The target was a GAF domain-containing protein.

Target sequence: MVDKSQLLDELRLAVGSVPDYARTLPDFYRGIVHKLVSKMDQQFSVCLYTASEANFTQAAFAGVAPCEEAVIPYGEGLHSIAAIRGEMIFEKKADKQYIIAPFYKGHHLIGLLSFQIPREFYEIGEDDLIFIQEVTNFIEANYKYYE

Starting minibinder sequence: SRKRGQFLEFAYRYLPGGNREIYERAAEDDEALIEGIEELSRRIDESPEISPEVKERAKELARKALELLREYMQ

Predicted complex (target, then binder):
Amino acid sequence: MVDKSQLLDELRLAVGSVPDYARTLPDFYRGIVHKLVSKMDQQFSVCLYTASEANFTQAAFAGVAPCEEAVIPYGEGLHSIAAIRGEMIFEKKADKQYIIAPFYKGHHLIGLLSFQIPREFYEIGEDDLIFIQEVTNFIEANYKYYE
Amino acid sequence: SRKRGQFLEFAYRYLPGGNREIYERAAEDDEALIEGIEELSRRIDESPEISPEVKERAKELARKALELLREYMQ
């Protein structure tokens, strides 16, 4: 029986520890995605993309398989919609759940944290979405120490 | 609360302070965002101070954003 509250508390501690050892922005990004998968490692994929005017480029990946191509062109798909809305997207499909959460410097989009989670193994709820927003808030609060 | 997303941030570089109410309204929901993109795109296009290259870029970005948002909302 999985206690989701305890799982999310453990993930908060794991993510919060990343600045203790990350020395560069790429190390910080890689640490974030690896810690996120560390407690949900079965069939989960977590990707972090950095945004440019033309595309989203994968800066870090952890999990079973890449969620998307290493470079996603702007102009179609859920990643573009998240970037346009300025707010997290949660899309539940037959086999998988997609969450795409943008993060910012002020109002300037820095990137997207992208989750692909099989429905069979884990059902995403409001507590999970709140947690994911906390992770993007954490990224926004910490990236400046690596600039 | 919503950030200014990709199009609104682009627009803010060319139409910042004088359009504050549009940006605040556009952060309320998806429909308001659509209305804001349409209005800001129009204002960029009508501005004599903005280069033709920026006007063309704004039209392309607005068209893509509106298409995606309208499909997403269906």

All structures here were modeled, and every effect on binding is a computed estimate that has not been tested by experiment.

The first variant, D30Y in binder helix 3, underperformed the starting design by a wide margin in silico, so the start remained the reference, the best design so far. D30 had formed a salt bridge with target R85, and with tyrosine the binder could not be placed reliably. Trading a compact acid for a bulky neutral ring probably removed an electrostatic anchor.

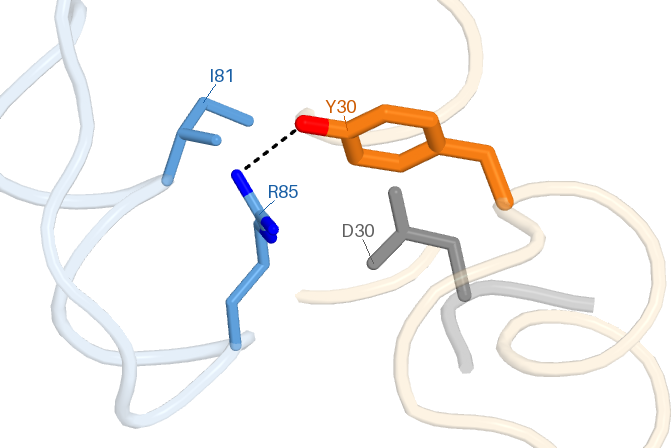
D30Y beside target I81 and R85, with the old side chain in gray, the new one in orange and target residues in blue. The close-ups each come from a single predicted structure, whose polar contacts are dashed; the text goes by what most predictions agree on, which may be fewer bonds.

E9A, in binder helix 1, was predicted to destabilize the complex and was dropped. Glutamate had rested against target H107 and H108, whereas alanine only grazed H107. Binder K3 and R4 also lost their hydrogen bonds to target G106 and H107, respectively, suggesting that a longer side chain here helped seat the binder's N-terminal loop.

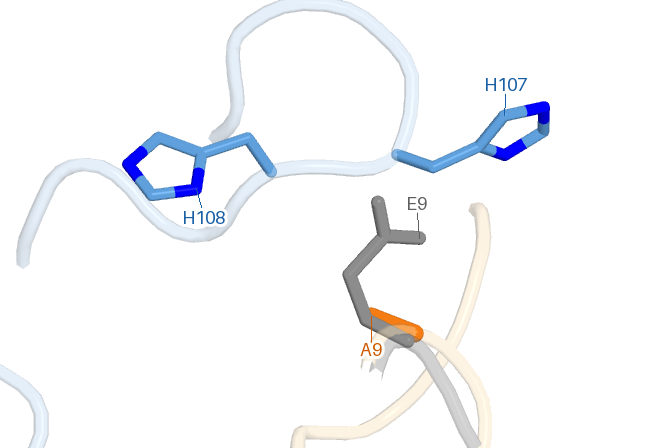
E9A with target H107 and H108.

Within that loop, K3L strongly underperformed in silico and was discarded. Lysine had lain against target Y104 and H107 and hydrogen-bonded to the backbone of G106, while its main chain paired with that of target G86. The leucine variant had no dependable docking geometry. A shorter, branched hydrocarbon may have been a poor substitute for a flexible chain with a charged tip.

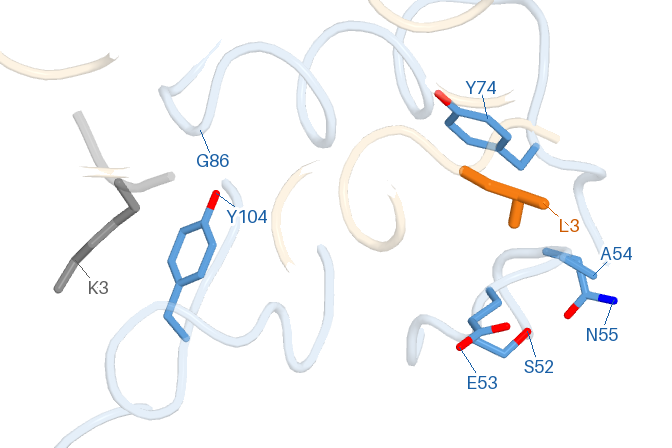
K3L laid onto the earlier design's pose, with target residues including Y74, G86 and Y104.

A large destabilization was predicted for L69E in binder helix 4, and the reference stood. Leucine had made a hydrophobic contact with target I84; with glutamate, the binder's position became uncertain. The likely cost was stripping water from a carboxylate to set it against a nonpolar side chain.

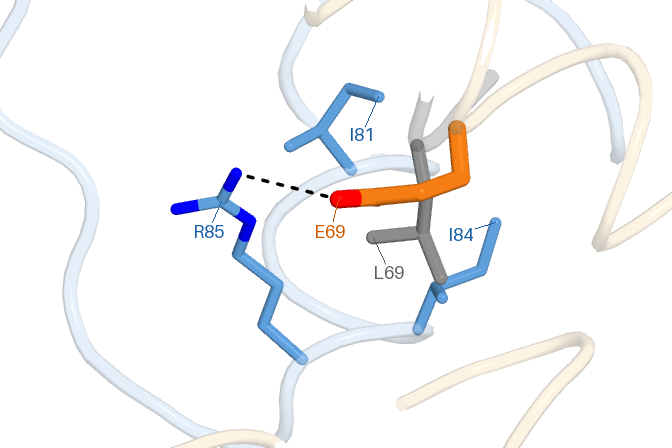
L69E near target I81, I84 and R85.

L61M, also in helix 4, outperformed the reference in silico and replaced it. Leucine had only brushed target Y74, but M61 packed against that residue and made a backbone hydrogen bond to it. The unbranched, flexible methionine plausibly fitted the aromatic ring better. Elsewhere, binder Q6 and K64 gained contact with target A83 and G75, respectively, and binder Y72 gained a hydrogen bond to target E91, although binder K3 lost its contact with target H107.

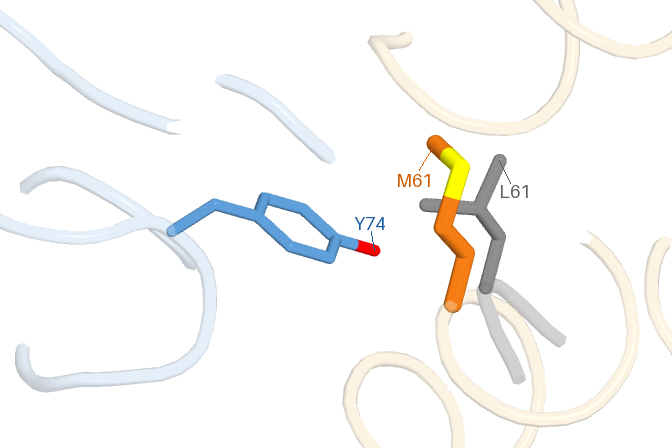
L61M next to target Y74.

On this background, Q6M in helix 1 was predicted to stabilize the complex and was carried forward. Glutamine had touched target Y74 and A83 and hydrogen-bonded to the backbone of S52. Methionine gave up that bond, kept both contacts and the main-chain hydrogen bond with A83, and also reached target E53, F56 and L109. Filling this largely hydrophobic patch was apparently worth more than the polar interaction.

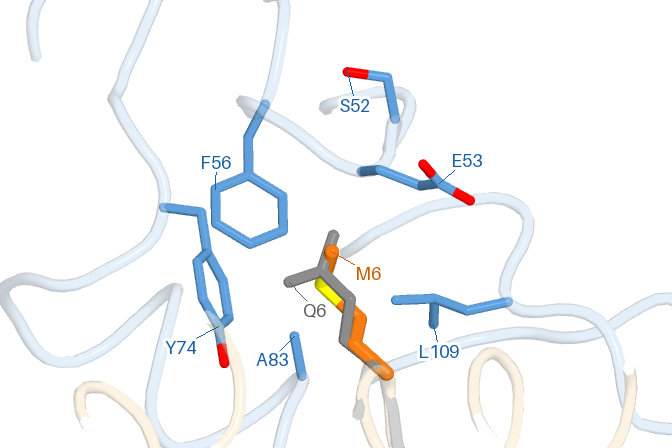
Q6M among target S52, E53, F56, Y74, A83 and L109.

The loop substitution K3R outperformed in silico and became part of the reference. Both lysine and arginine paired with the backbone of target G86, leaned on Y104 and formed a salt bridge with E140, so the local contacts did not explain the gain. The only new contact lay between binder F10 and target E53. Arginine's broader charged group may have offered better geometry for the same interactions.

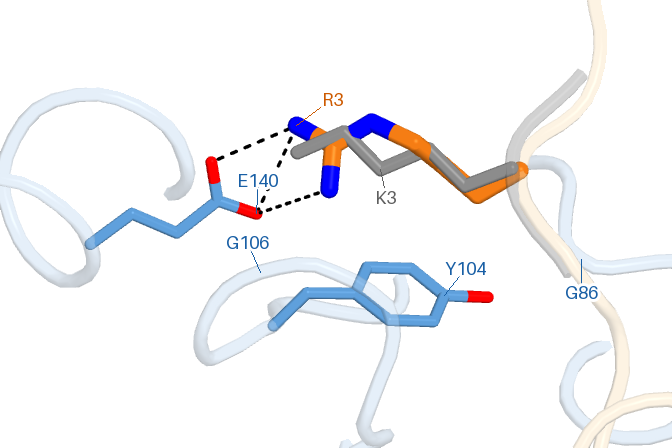
K3R with target G86, Y104, G106 and E140.

P52E, in helix 4, performed on a par with the reference in silico and was not retained. Neither proline nor glutamate made lasting contact with the target, consistent with a position outside the interface that could tolerate a new charge.

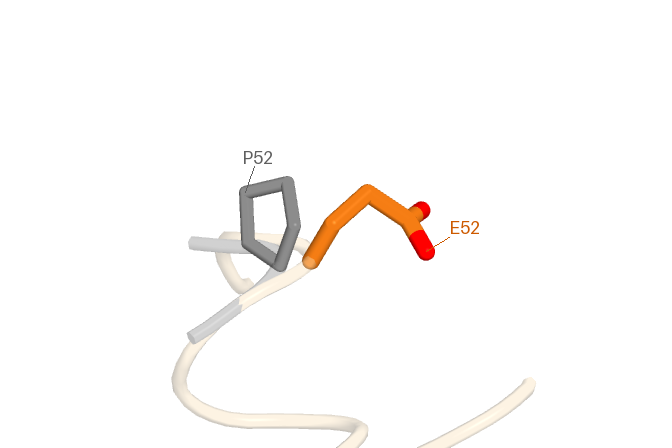
P52E, with no target residue near enough to be drawn.

R4K, in the N-terminal loop, left the predicted stability of the complex essentially unchanged and was not adopted. The backbone hydrogen bond to target Y104 survived, while arginine's contact with target H107 disappeared, as did that between binder F10 and target E53. Neither seemed decisive, and the main chain may have mattered more than the side chain at position 4.

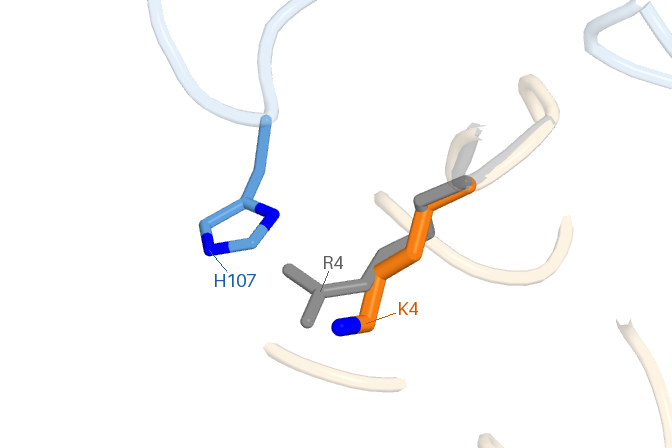
R4K beside target H107.

The helix 4 variant L69W underperformed heavily in silico and was set aside. Leucine had nestled against target I84 and R85, whereas tryptophan held no persistent target contact. Binder Y72 lost target R85 and picked up L78, and binder M6 lost target L109. The large indole probably could not fit where leucine had sat. Taken with L69E, this suggested that the site required both nonpolar character and moderate size.

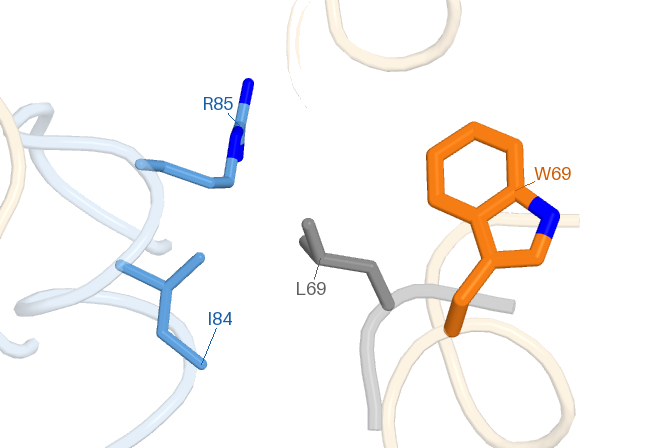
L69W with target I84 and R85.

The combined variant R4L/E9Q/K59R was predicted to stabilize the complex and became the new reference. In the loop, L4 preserved arginine's backbone hydrogen bond to target Y104 and its contact with H107. In helix 1, Q9 stayed against target H108 and added a hydrogen bond to the backbone of L109; an amide can donate such a bond, which a carboxylate cannot. Position 59 in helix 4 had no sustained target contact before or after. The new bond was a plausible contributor, but the gain could not be assigned to any one substitution.

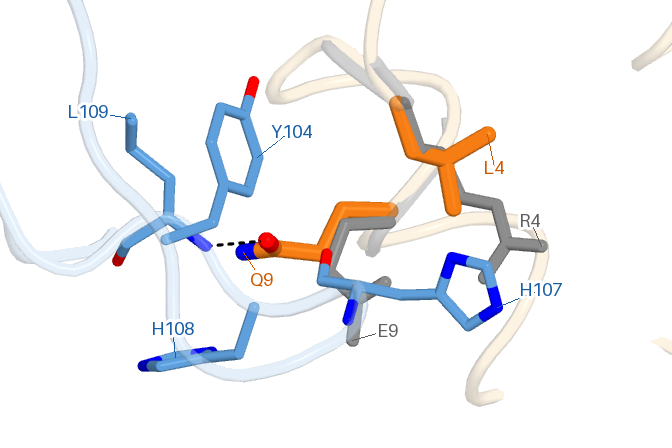
E9Q and R4L with target Y104, H107, H108 and L109.

The combined variant Q9H/L33H/I37V was predicted to destabilize the complex severely and was rejected. In the reference, binder Q9 had engaged target H108 and L109, while in helix 3 L33 had lain against target R85 and I37 had skimmed target I84. No trustworthy arrangement emerged for the variant. Rigid, polar histidine rings might have disturbed the hydrogen bond at position 9 or the packing at 33, but their effects could not be separated from each other or from that of the smaller valine.

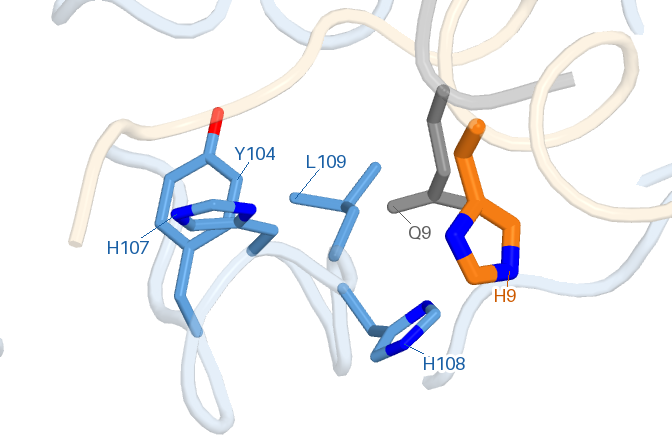
Q9H with target Y104, H107, H108 and L109.

With R57V in helix 4, the design underperformed in silico, so arginine stayed. R57 had formed a salt bridge with target E53, whereas valine found no regular partner on the target. A short, neutral side chain presumably lacked both the reach and the charge for this acidic loop residue.

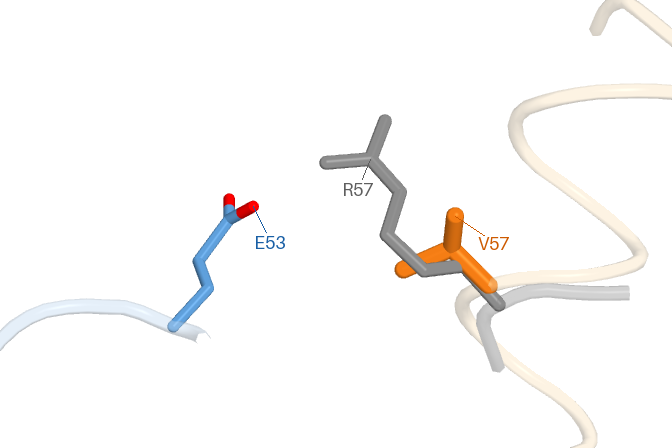
R57V near target E53.

L68T, further along helix 4, greatly underperformed the reference in silico and was not kept. Leucine had packed against target G75 and I81. Threonine retained both, added I84 and hydrogen-bonded to the G75 backbone, so its own contacts gave little hint of the penalty. Binder S1 and Y72 also gained contact with target G106 and L78, respectively. However, binder R2 lost its packing and salt bridge with target E87, along with its proximity to the like-charged R85. A small, polar, beta-branched residue may have suited both the helix and the target's isoleucines poorly.

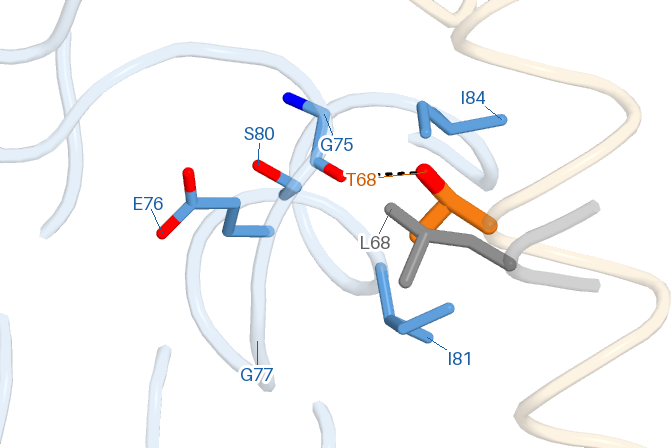
L68T among target G75, E76, G77, S80, I81 and I84.

Modeling predicted that M61I, in the same helix, would sharply destabilize the complex, and methionine was retained. Isoleucine kept the packing and backbone hydrogen bond with target Y74 and also touched E53. Binder Y12 and L68 gained target H107 and I84, respectively, but binder M6 lost target E53 and L109. Branching at position 61 may have displaced M6 from part of its patch. Both leucine and isoleucine had now fared worse than methionine, pointing to shape as well as hydrophobicity.

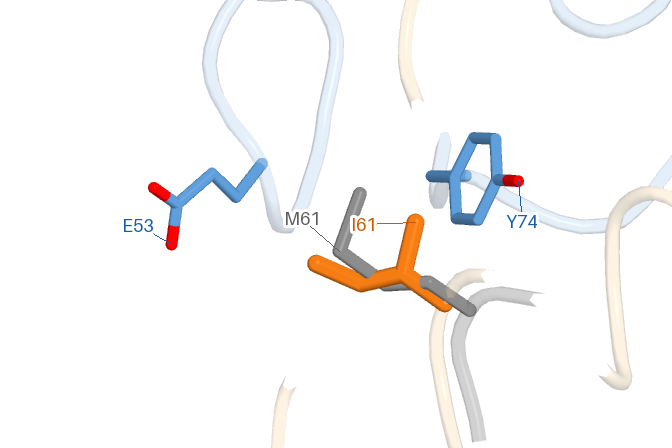
M61I with target E53 and Y74.

In helix 3, D30E underperformed by a large margin in silico, leaving the reference unchanged. Despite carrying the same charge, glutamate made only glancing contact with target R85 where aspartate had formed a salt bridge. Binder Y12 gained target H107, while binder R2 again moved away from target R85 and lost its packing and salt bridge with E87. One extra methylene apparently misplaced the carboxylate. Together with D30Y, this implied a need for a short acid.

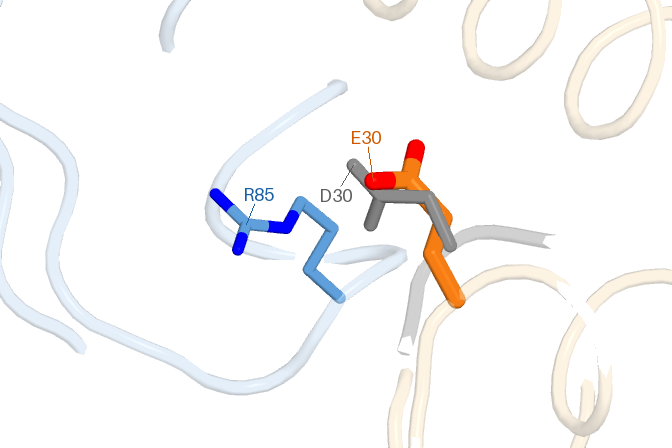
D30E beside target R85.

R3K, a return to the original loop residue, was predicted to destabilize the complex, and arginine was kept. Lysine preserved the main-chain bond with target G86 and the contact with Y104, but lost the hydrogen bond to the G106 backbone and the salt bridge with E140. Lysine had made each of these in earlier designs, so arginine's advantage may have lain in holding both at once.

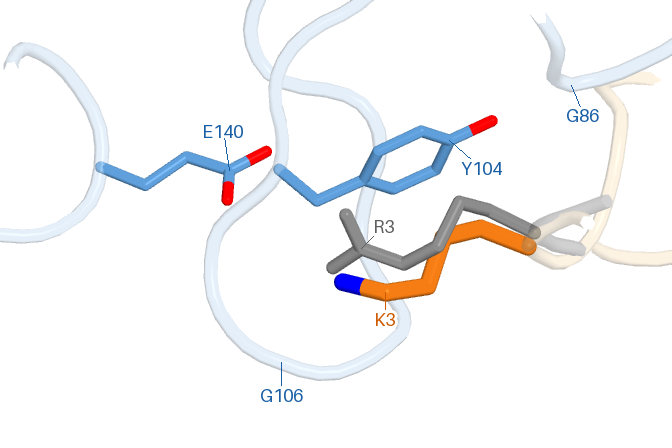
R3K with target G86, Y104, G106 and E140.

The best design overall was the reference established by R4L/E9Q/K59R. It carried K3R/R4L/Q6M/E9Q/K59R/L61M relative to the start, which it far outperformed in silico, and its interface was predicted with confidence.

Final sequence: SRRLGMFLQFAYRYLPGGNREIYERAAEDDEALIEGIEELSRRIDESPEISPEVKERAREMARKALELLREYMQ

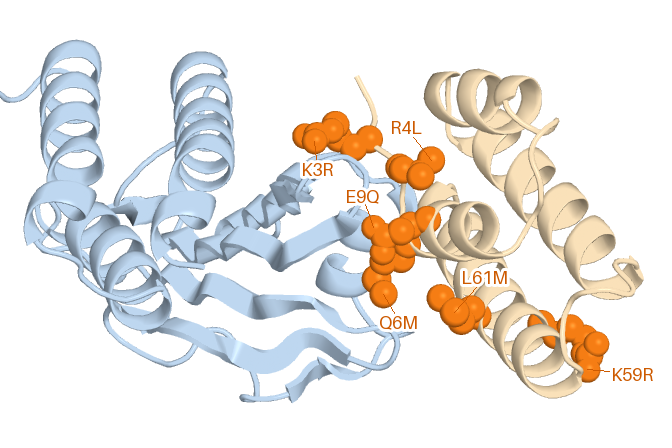
The whole final complex, with the target in pale blue, the binder in pale orange and side chains that differ from the start as orange spheres.

The predictions favored a binder with closely fitted nonpolar side chains. Flexible methionines at binder positions 6 and 61 both met target Y74, with M6 extending to target F56, A83 and L109. Leucines at 68 and 69 covered target G75, I81, I84 and R85. Binder A65 and Y72 added to that surface, although neither was varied.

Among the polar contacts, the models preferred aspartate at binder position 30 for target R85, arginine at 57 for target E53, and arginine at 3 for target G106 and E140. The binder's N-terminal loop also held target G86 and Y104 through its backbone. Position 9 appeared to need enough length to reach target H108, with glutamine favored only as part of a combination, while positions 4 and 52 tolerated the changes tried. The predictions argued against charge or a bulky ring at 69, a small polar residue at 68, branched side chains at 61, anything longer than aspartate at 30, and nonpolar replacements for the basic residues at 3 and 57.